# Sequence changes in a nanobody against a Marinifilum helix-turn-helix protein

The target is a helix-turn-helix domain-containing protein from Marinifilum, possibly just one domain of it.

Target sequence: MSKNEMIEASFIGSALFDANNVCMSVEQCAEFLGIHEKTVKNRIKTKDRNKKIIAEPHGKGWKIPKIQFVKEIVTKFEKQKENEGI

The site is largely helical, with adjoining loops, and mixes hydrophobic and charged side chains. The binder is a nanobody, numbered sequentially along its chain.

Starting nanobody: QVQLVESGGGLAQAGGSLRLSCAASGRTSNLNTMAWFRQPPGKEREFVAAGLTIVDYTYYADSVKGRFTISRDNAKNTVYLQMNSLKPEDTAVYYCAATSRALARRPEEFAYWGQGTQVTVSS

Predicted complex (target, then binder):
């Protein structure tokens, strides 16, 4: 499936997992990506476009769209499986 | 919190089919990977199949590729495992699992587990 086809299909699961849950807090983003919250916060503030996490202020924290990560994570996962036979 | 309840297990003949269901309830909005694991008699729990919640991306253990299909019914908050071409080696307790981690595969990455449903495949 192409990356665009994955994005277009991204809303198929919305009723199972609440359409309003397309964004994350910093804590949720850290768990989603498997990284530290400090790293998420640093990437929100960075000027390096290759590392930048797009986020909106929300209360005392951040509102982080999931979609910005999905294409990259799936692409890396598939490449890792092919290279390592997993 | 999240509750997962499996159903649909039972006895099948080799070559037959079964469809497992996993009903999810509670605060399911934080779940990013839903998966099926199984524990054969006397063996460790092993990965079967999983899918992301935000996009329609699924992945499988090599031993079940082409025979098993994971799918969703959005209206019922339910995830399914369609098991075709069953083999005696598929005999196990099947578990539904969920996590906030993207693309999880290892049991320790999953925060929520159902109680399991027995699948027995006779020759």
């Amino acid at each position: 499936m192409s990356k665009n086809e994955m994005i277009e299909a991204s809303f198929i699961g919305s009723a199972l997992f609440d359409a309003n849950n397309v964004c994350m807090s910093v804590e949720q983003c850290a768990e989603f990506l498997g990284i530290h919250e400090k790293t998420v916060k640093n990437r929100i503030k960075t000027k390096d476009r290759n590392k930048k996490i797009i986020a909106e202020p929300h209360g005392k924290g951040w509102k982080i769209p999931k979609i910005q990560f999905v294409k990259e994570i799936v692409t890396k996962f598939e490449k890792q499986k092919e290279n390592e036979g997993i | 919190q999240v509750q997962l309840v499996e159903s649909g297990g039972g006895l099948a003949q080799a070559g037959g089919s079964l469809r497992l269901s996993c009903a999810a309830s509670g605060r399911t909005s934080n779940l990013n990977t839903m998966a099926w694991f199984r524990q054969p008699p006397g063996k460790e729990r092993e990965f079967v199949a999983a899918g992301l919640t935000i996009v329609d991306y699924t992945y499988y253990a090599d031993s079940v590729k082409g025979r098993f299909t994971i799918s969703r019914d959005n209206a019922k908050n339910t995830v399914y495992l369609q098991m075709n071409s069953l083999k005696p080696e598929d005999t196990a307790v099947y578990y539904c699992a969920a996590t906030s981690r993207a693309l999880a595969r290892r049991p320790e990455e999953f925060a929520y587990w159902g109680q399991g449903t027995q699948v027995t495949v006779s020759s």

Every structure and every effect on binding here comes from computation, not experiment. Each mutant is compared with the parent sequence, the best design so far.

## 1. Positions 30, 53 and 101

On this prediction, changing asparagine 30 to lysine, threonine 53 to isoleucine and arginine 101 to isoleucine would make binding far weaker. In the parent, Asn30 (CDR1) hydrogen-bonds to the target's Gln28, Arg101 (CDR3) rests against its Gly34, and Thr53 (CDR2) has no steady partner. The mutant cannot be placed reliably, so no single change can be blamed.

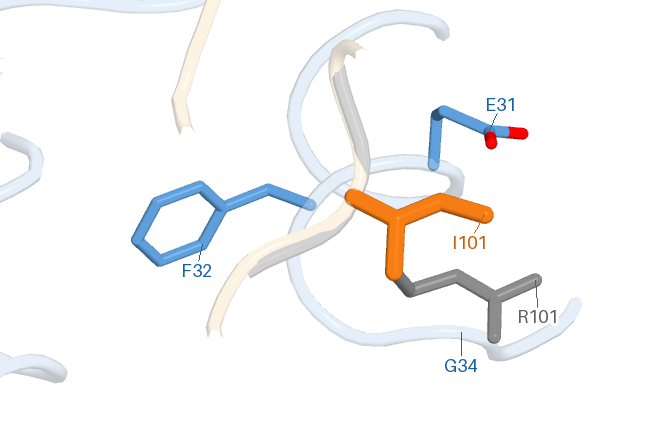
Arginine 101 to isoleucine, overlaid on the parent's pose, with the old side chain gray, the new one orange and target Glu31, Phe32 and Gly34 blue. Each close-up shows one of several predicted models, with close polar atoms joined by dashes; the discussion ignores those that don't recur across predictions.

## 2. Position 105

Entry — arginine 105 to leucine, binder against the target: a predicted improvement on the parent sequence. This CDR3 arginine has no lasting contact, whereas leucine packs against the target's Ile86, probably burying nonpolar surface. The binder's Asn30 also moves its hydrogen bond from target Gln28 to Glu31. This mutant becomes the parent.

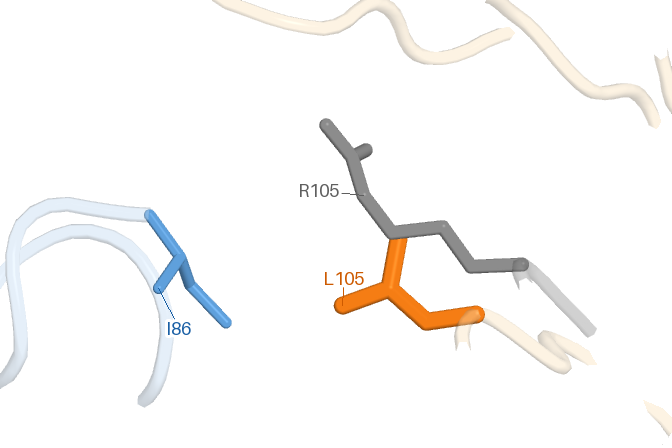
Arginine 105 to leucine, with target Ile86.

## 3. Positions 54, 59 and 104

If isoleucine 54 to phenylalanine, tyrosine 59 to tryptophan and alanine 104 to glycine are engineered into this binder, the target is predicted to find it a far tighter partner. In CDR2, Phe54 keeps the target's Phe32 and Lys66 and trades Phe11 for Asn21 and Val70. Tyr59 meets only target Phe77, while Trp59 also covers Val74 and Glu78 and hydrogen-bonds to the latter. Gly104 in CDR3 grazes target Phe77 and Gln80, where alanine had no steady contact.

The binder shifts, bringing its Phe47 onto target Ile86 and its Leu52 onto Ile73. The larger rings plausibly cover the hydrophobic surface better, though the credit belongs to the set. All three changes carry forward.

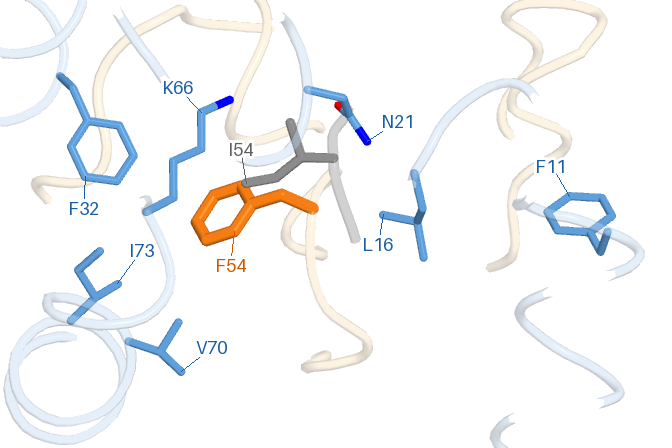
Isoleucine 54 to phenylalanine, with target residues including Asn21, Phe32, Lys66 and Val70.

## 4. Positions 100, 103 and 105

Serine 100 to glycine, leucine 103 to aspartate and leucine 105 to isoleucine would, on this prediction, weaken binding. Gly100 holds the target's Glu31 only through its backbone, and Asp103 abandons Leu33. Leu105 now packs on target Phe77 and makes a backbone hydrogen bond to Gln80, but isoleucine merely brushes Gln80 and Glu84. The pose moves, and lost hydrophobic packing in CDR3 is a likely cost. The parent stands.

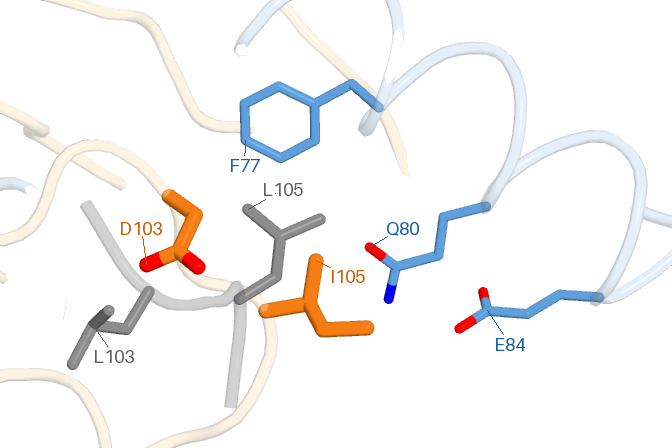
Leucine 105 to isoleucine and leucine 103 to aspartate, with the parent overlaid on the new pose, near target Phe77, Gln80 and Glu84.

## 5. Position 53

Entry — threonine 53 to tyrosine: a predicted regression from the parent sequence. Threonine lightly touches the target's Asn21, and tyrosine finds no steady partner. So small a contact difference does not explain the result. Threonine stays.

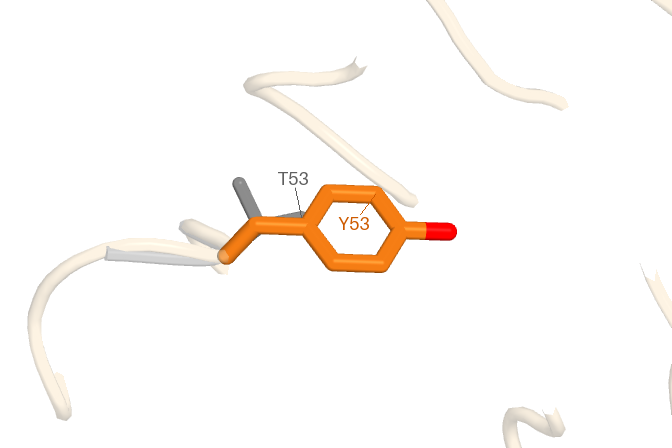
Threonine 53 to tyrosine, with the parent overlaid on the new pose and no target residue near enough to draw.

## 6. Positions 33, 59 and 100

With threonine 33 to lysine, tryptophan 59 to isoleucine and serine 100 to threonine, the target is expected to find the binder an essentially unchanged partner. Ile59 packs on target Phe77 and Lys81 but gives up Val74 and Glu78, and Thr100 lacks serine's hydrogen bond to Glu31. Lys33 in CDR1, however, packs on target Phe77, which threonine only skims. Gains and losses may cancel, and the parent is kept.

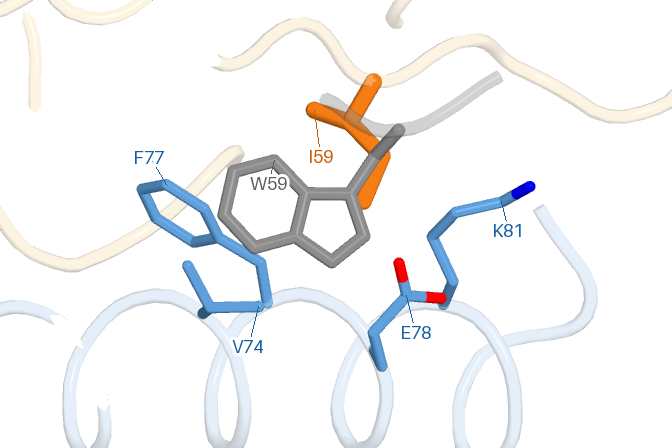
Tryptophan 59 to isoleucine, with target Val74, Phe77, Glu78 and Lys81.

## 7. Position 57

On this prediction, tyrosine 57 to histidine would leave binding about the same. The smaller ring in CDR2 keeps the target's Val74 and loses Val70, suggesting that the latter contact is dispensable here. Tyrosine is retained.

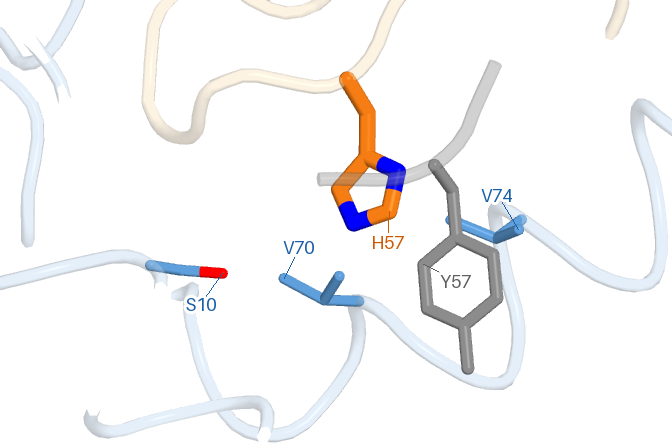
Tyrosine 57 to histidine, with target Ser10, Val70 and Val74.

## 8. Position 55

Entry — valine 55 to lysine: a large predicted regression. Valine in CDR2 sits against the target's Val70, and the mutant has no dependable pose. A long, charged side chain probably suits this hydrophobic spot poorly. Valine stays.

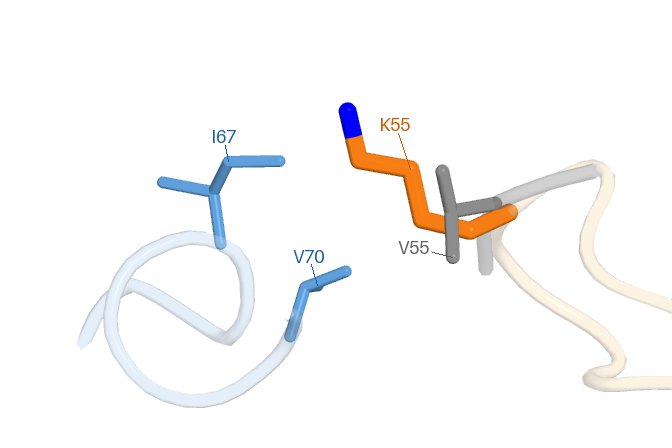
Valine 55 to lysine, overlaid on the parent's pose, with target Ile67 and Val70.

## 9. Positions 30, 53 and 54

If asparagine 30 to leucine, threonine 53 to glutamate and phenylalanine 54 to isoleucine are introduced, the modelled binder becomes a looser partner. Leu30 still meets the target's Gln28, without the hydrogen bond, and Glu53 has no steady contact. Ile54 keeps target Lys66 and adds Ile67 but loses Asn21, Phe32 and Val70. The pose shifts, breaking the bond from binder Asn32 to target Lys66. Losing the ring may contribute, but it is not tested alone. The parent stands.

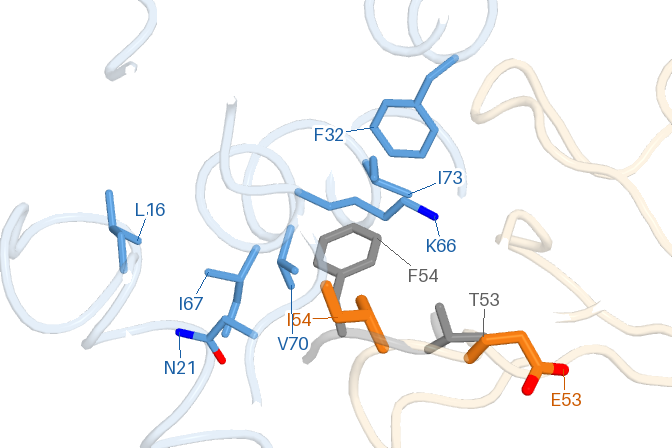
Phenylalanine 54 to isoleucine and threonine 53 to glutamate, with target residues including Asn21, Phe32, Lys66, Ile67 and Val70.

## 10. Position 30

Asparagine 30 to methionine is predicted to make little difference to binding. Methionine only grazes the target's Gln28, so asparagine's hydrogen bond and packing there appear to matter little. The change is not adopted.

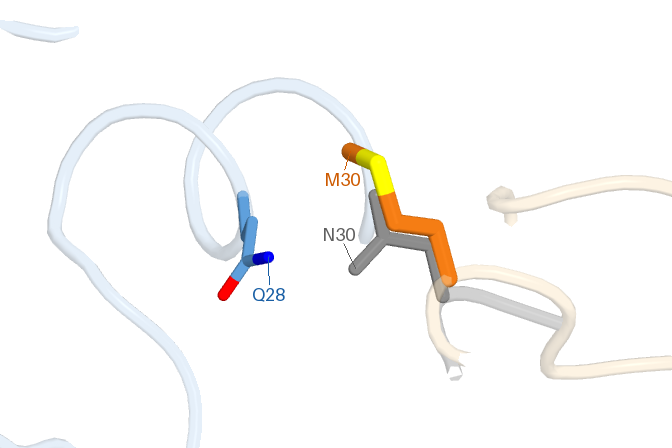
Asparagine 30 to methionine, with target Gln28.

## 11. Positions 32 and 52

Entry — asparagine 32 to aspartate and leucine 52 to valine: a large computed regression. In the parent, Asn32 (CDR1) packs on the target's Phe32 and hydrogen-bonds to Lys66, while Leu52 (CDR2) packs on Ile73. No reliable pose emerges for the mutant. Burying a charge beside an aromatic ring could be costly even with a lysine nearby, or valine could be too short. Neither change is kept.

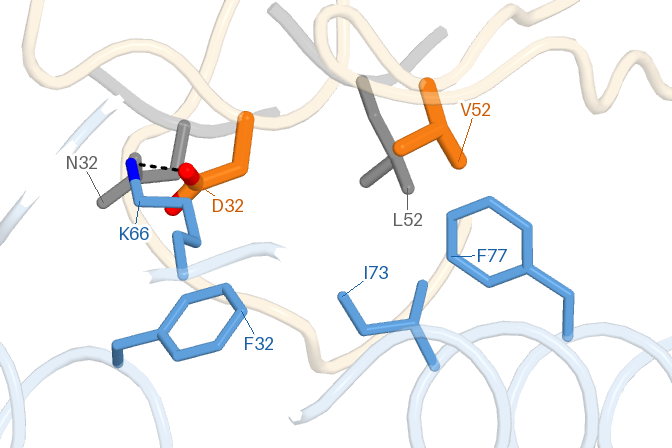
Asparagine 32 to aspartate and leucine 52 to valine, with target Phe32, Lys66, Ile73 and Phe77.

## 12. Positions 57 and 105

Given tyrosine 57 to valine and leucine 105 to tyrosine, the target is predicted to find the binder a far looser partner. Val57 leaves target Val70 and Val74 for Ile7. Tyr105 packs on target Phe77, Gln80 and Glu84 and hydrogen-bonds to Glu84, but the binder shifts, parting its Val55 from target Val70 and its Trp59 from Glu78. The local gain seems outweighed by disruption in CDR2. The parent stands.

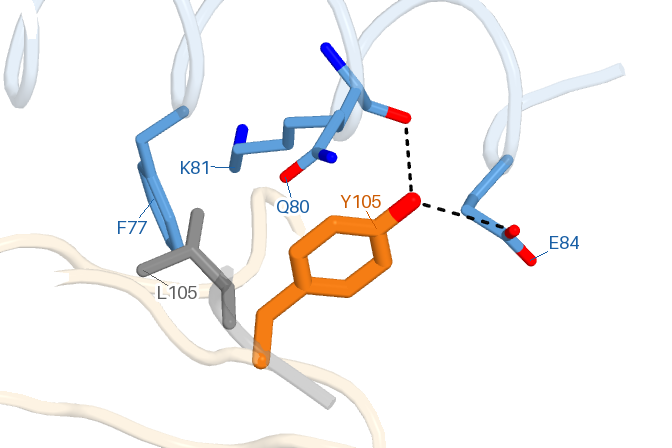
Leucine 105 to tyrosine, with target Phe77, Gln80, Lys81 and Glu84.

## 13. Positions 34 and 100

On this prediction, methionine 34 to leucine and serine 100 to alanine would make binding stronger. Leu34 in CDR1 packs against the target's Leu16, where methionine has no steady contact. Ala100 still rests on target Glu31, without serine's hydrogen bond. The new hydrophobic pairing is a plausible cause, though the changes are not separated. Both enter the parent.

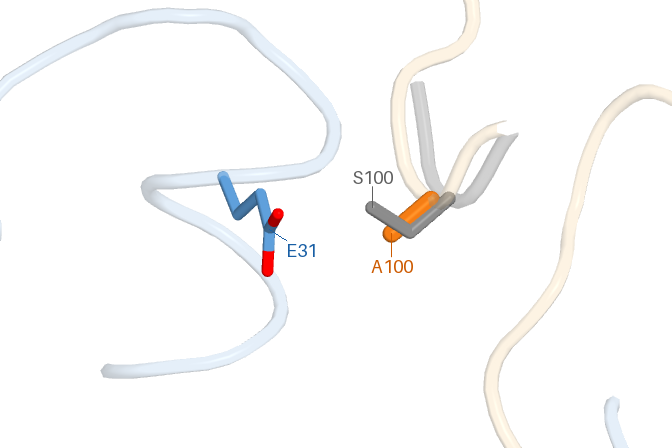
Serine 100 to alanine, with target Glu31.

## 14. Position 105

Entry — leucine 105 to glutamine: a large predicted regression. Leucine's packing on the target's Phe77 and backbone bond to Gln80 give way to glancing contact with Phe77 and Ile86. The pose shifts, and binder Phe47 and Leu52 leave target Ile86 and Phe77, respectively. This lone change suggests that a nonpolar side chain here helps seat the whole binder. Leucine stays.

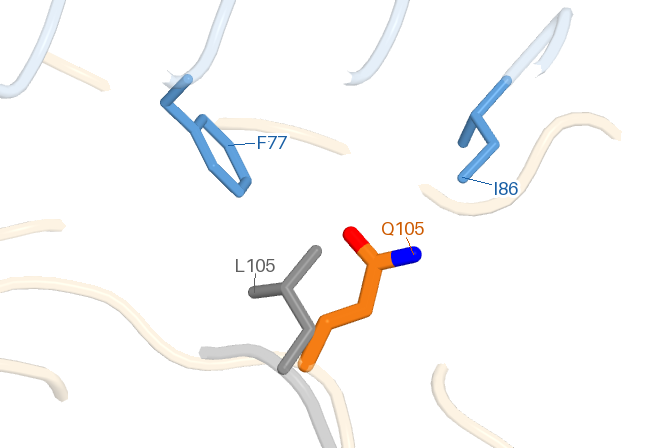
Leucine 105 to glutamine, with the parent overlaid on the new pose, near target Phe77 and Ile86.

## 15. Positions 54, 59 and 104

If phenylalanine 54 to isoleucine, tryptophan 59 to tyrosine and glycine 104 to alanine are engineered in, the target is expected to find a far looser partner. Ile54 retains only target Lys66, Tyr59 only Phe77, and Ala104 has no steady contact. The binder moves, with its Val55 meeting target Ile7 and Phe11. This reverses mutant 3 and again supports that trio as a group. The parent is kept.

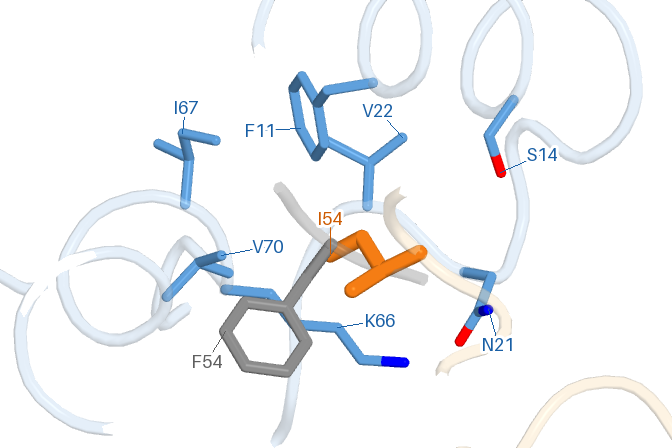
Phenylalanine 54 to isoleucine, with target residues including Phe11, Asn21, Lys66 and Val70.

## 16. Positions 32 and 105

On this prediction, asparagine 32 to histidine and leucine 105 to alanine would make binding far weaker. His32 keeps the target's Phe32 and the hydrogen bond to Lys66 but lacks the one asparagine now makes to Asn21. Ala105 leaves target Phe77 and Gln80 and just brushes Ile86. Binder Phe47 and Leu52 lose the same contacts as in mutant 14, hinting that leucine's removal contributes. The parent stands.

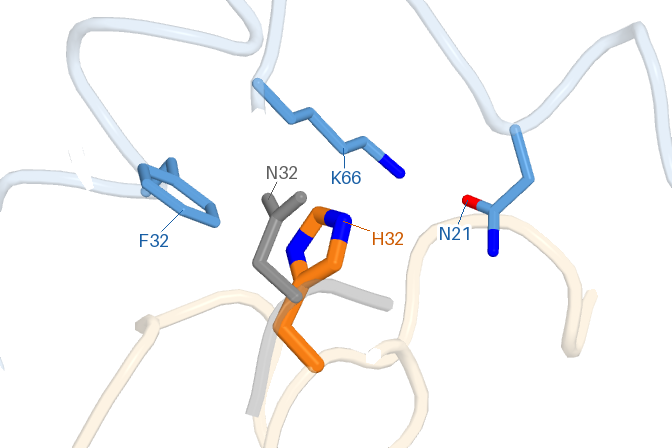
Asparagine 32 to histidine, with target Asn21, Phe32 and Lys66.

## What the target wants from a binder

The best design is mutant 13, with a confidently modelled interface and far better predicted binding than the start. It carries Leu34, Phe54, Trp59, Ala100, Gly104 and Leu105.

Final nanobody: QVQLVESGGGLAQAGGSLRLSCAASGRTSNLNTLAWFRQPPGKEREFVAAGLTFVDYTWYADSVKGRFTISRDNAKNTVYLQMNSLKPEDTAVYYCAATARALGLRPEEFAYWGQGTQVTVSS

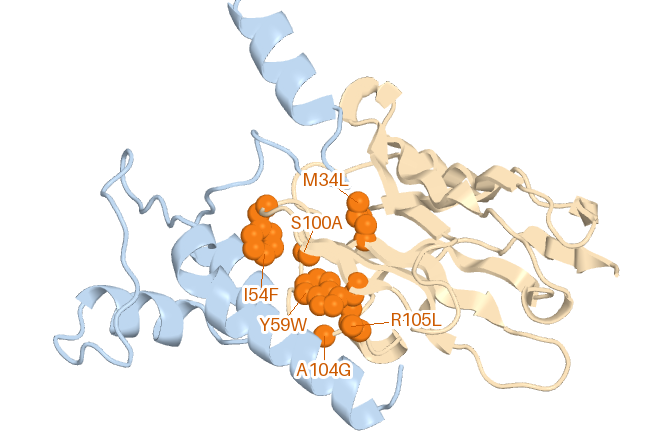
The final complex, with the target pale blue, the binder pale orange and side chains that differ from the start as orange spheres.

The predictions favor hydrophobic coverage of the target's Phe32, Val70, Ile73, Val74 and Phe77. On the binder, that means large aromatics at 54 and 59, accompanied by Gly104, along with Val55 and Leu52. Leucine at 105, against target Phe77, has the clearest individual support, beating both arginine and glutamine. Binder Leu34 and Leu103 add packing on target Leu16 and Leu33.

Polar contacts complete the modelled interface. Binder Asn32 and Thr53 hydrogen-bond to target Asn21, Asn32 also to Lys66, and Trp59 to Glu78. Binder Asp62 and Arg106 form salt bridges with target Lys81 and Glu84. Position 30 tolerates methionine, 57 tolerates histidine, and 100 appears not to need a hydroxyl.

The predictions argue against lysine at 55, tyrosine at 53 and a polar residue at 105. More tentatively, since those changes come in combinations, they disfavor replacing Asn32, shortening Leu52 or putting a charge at 103.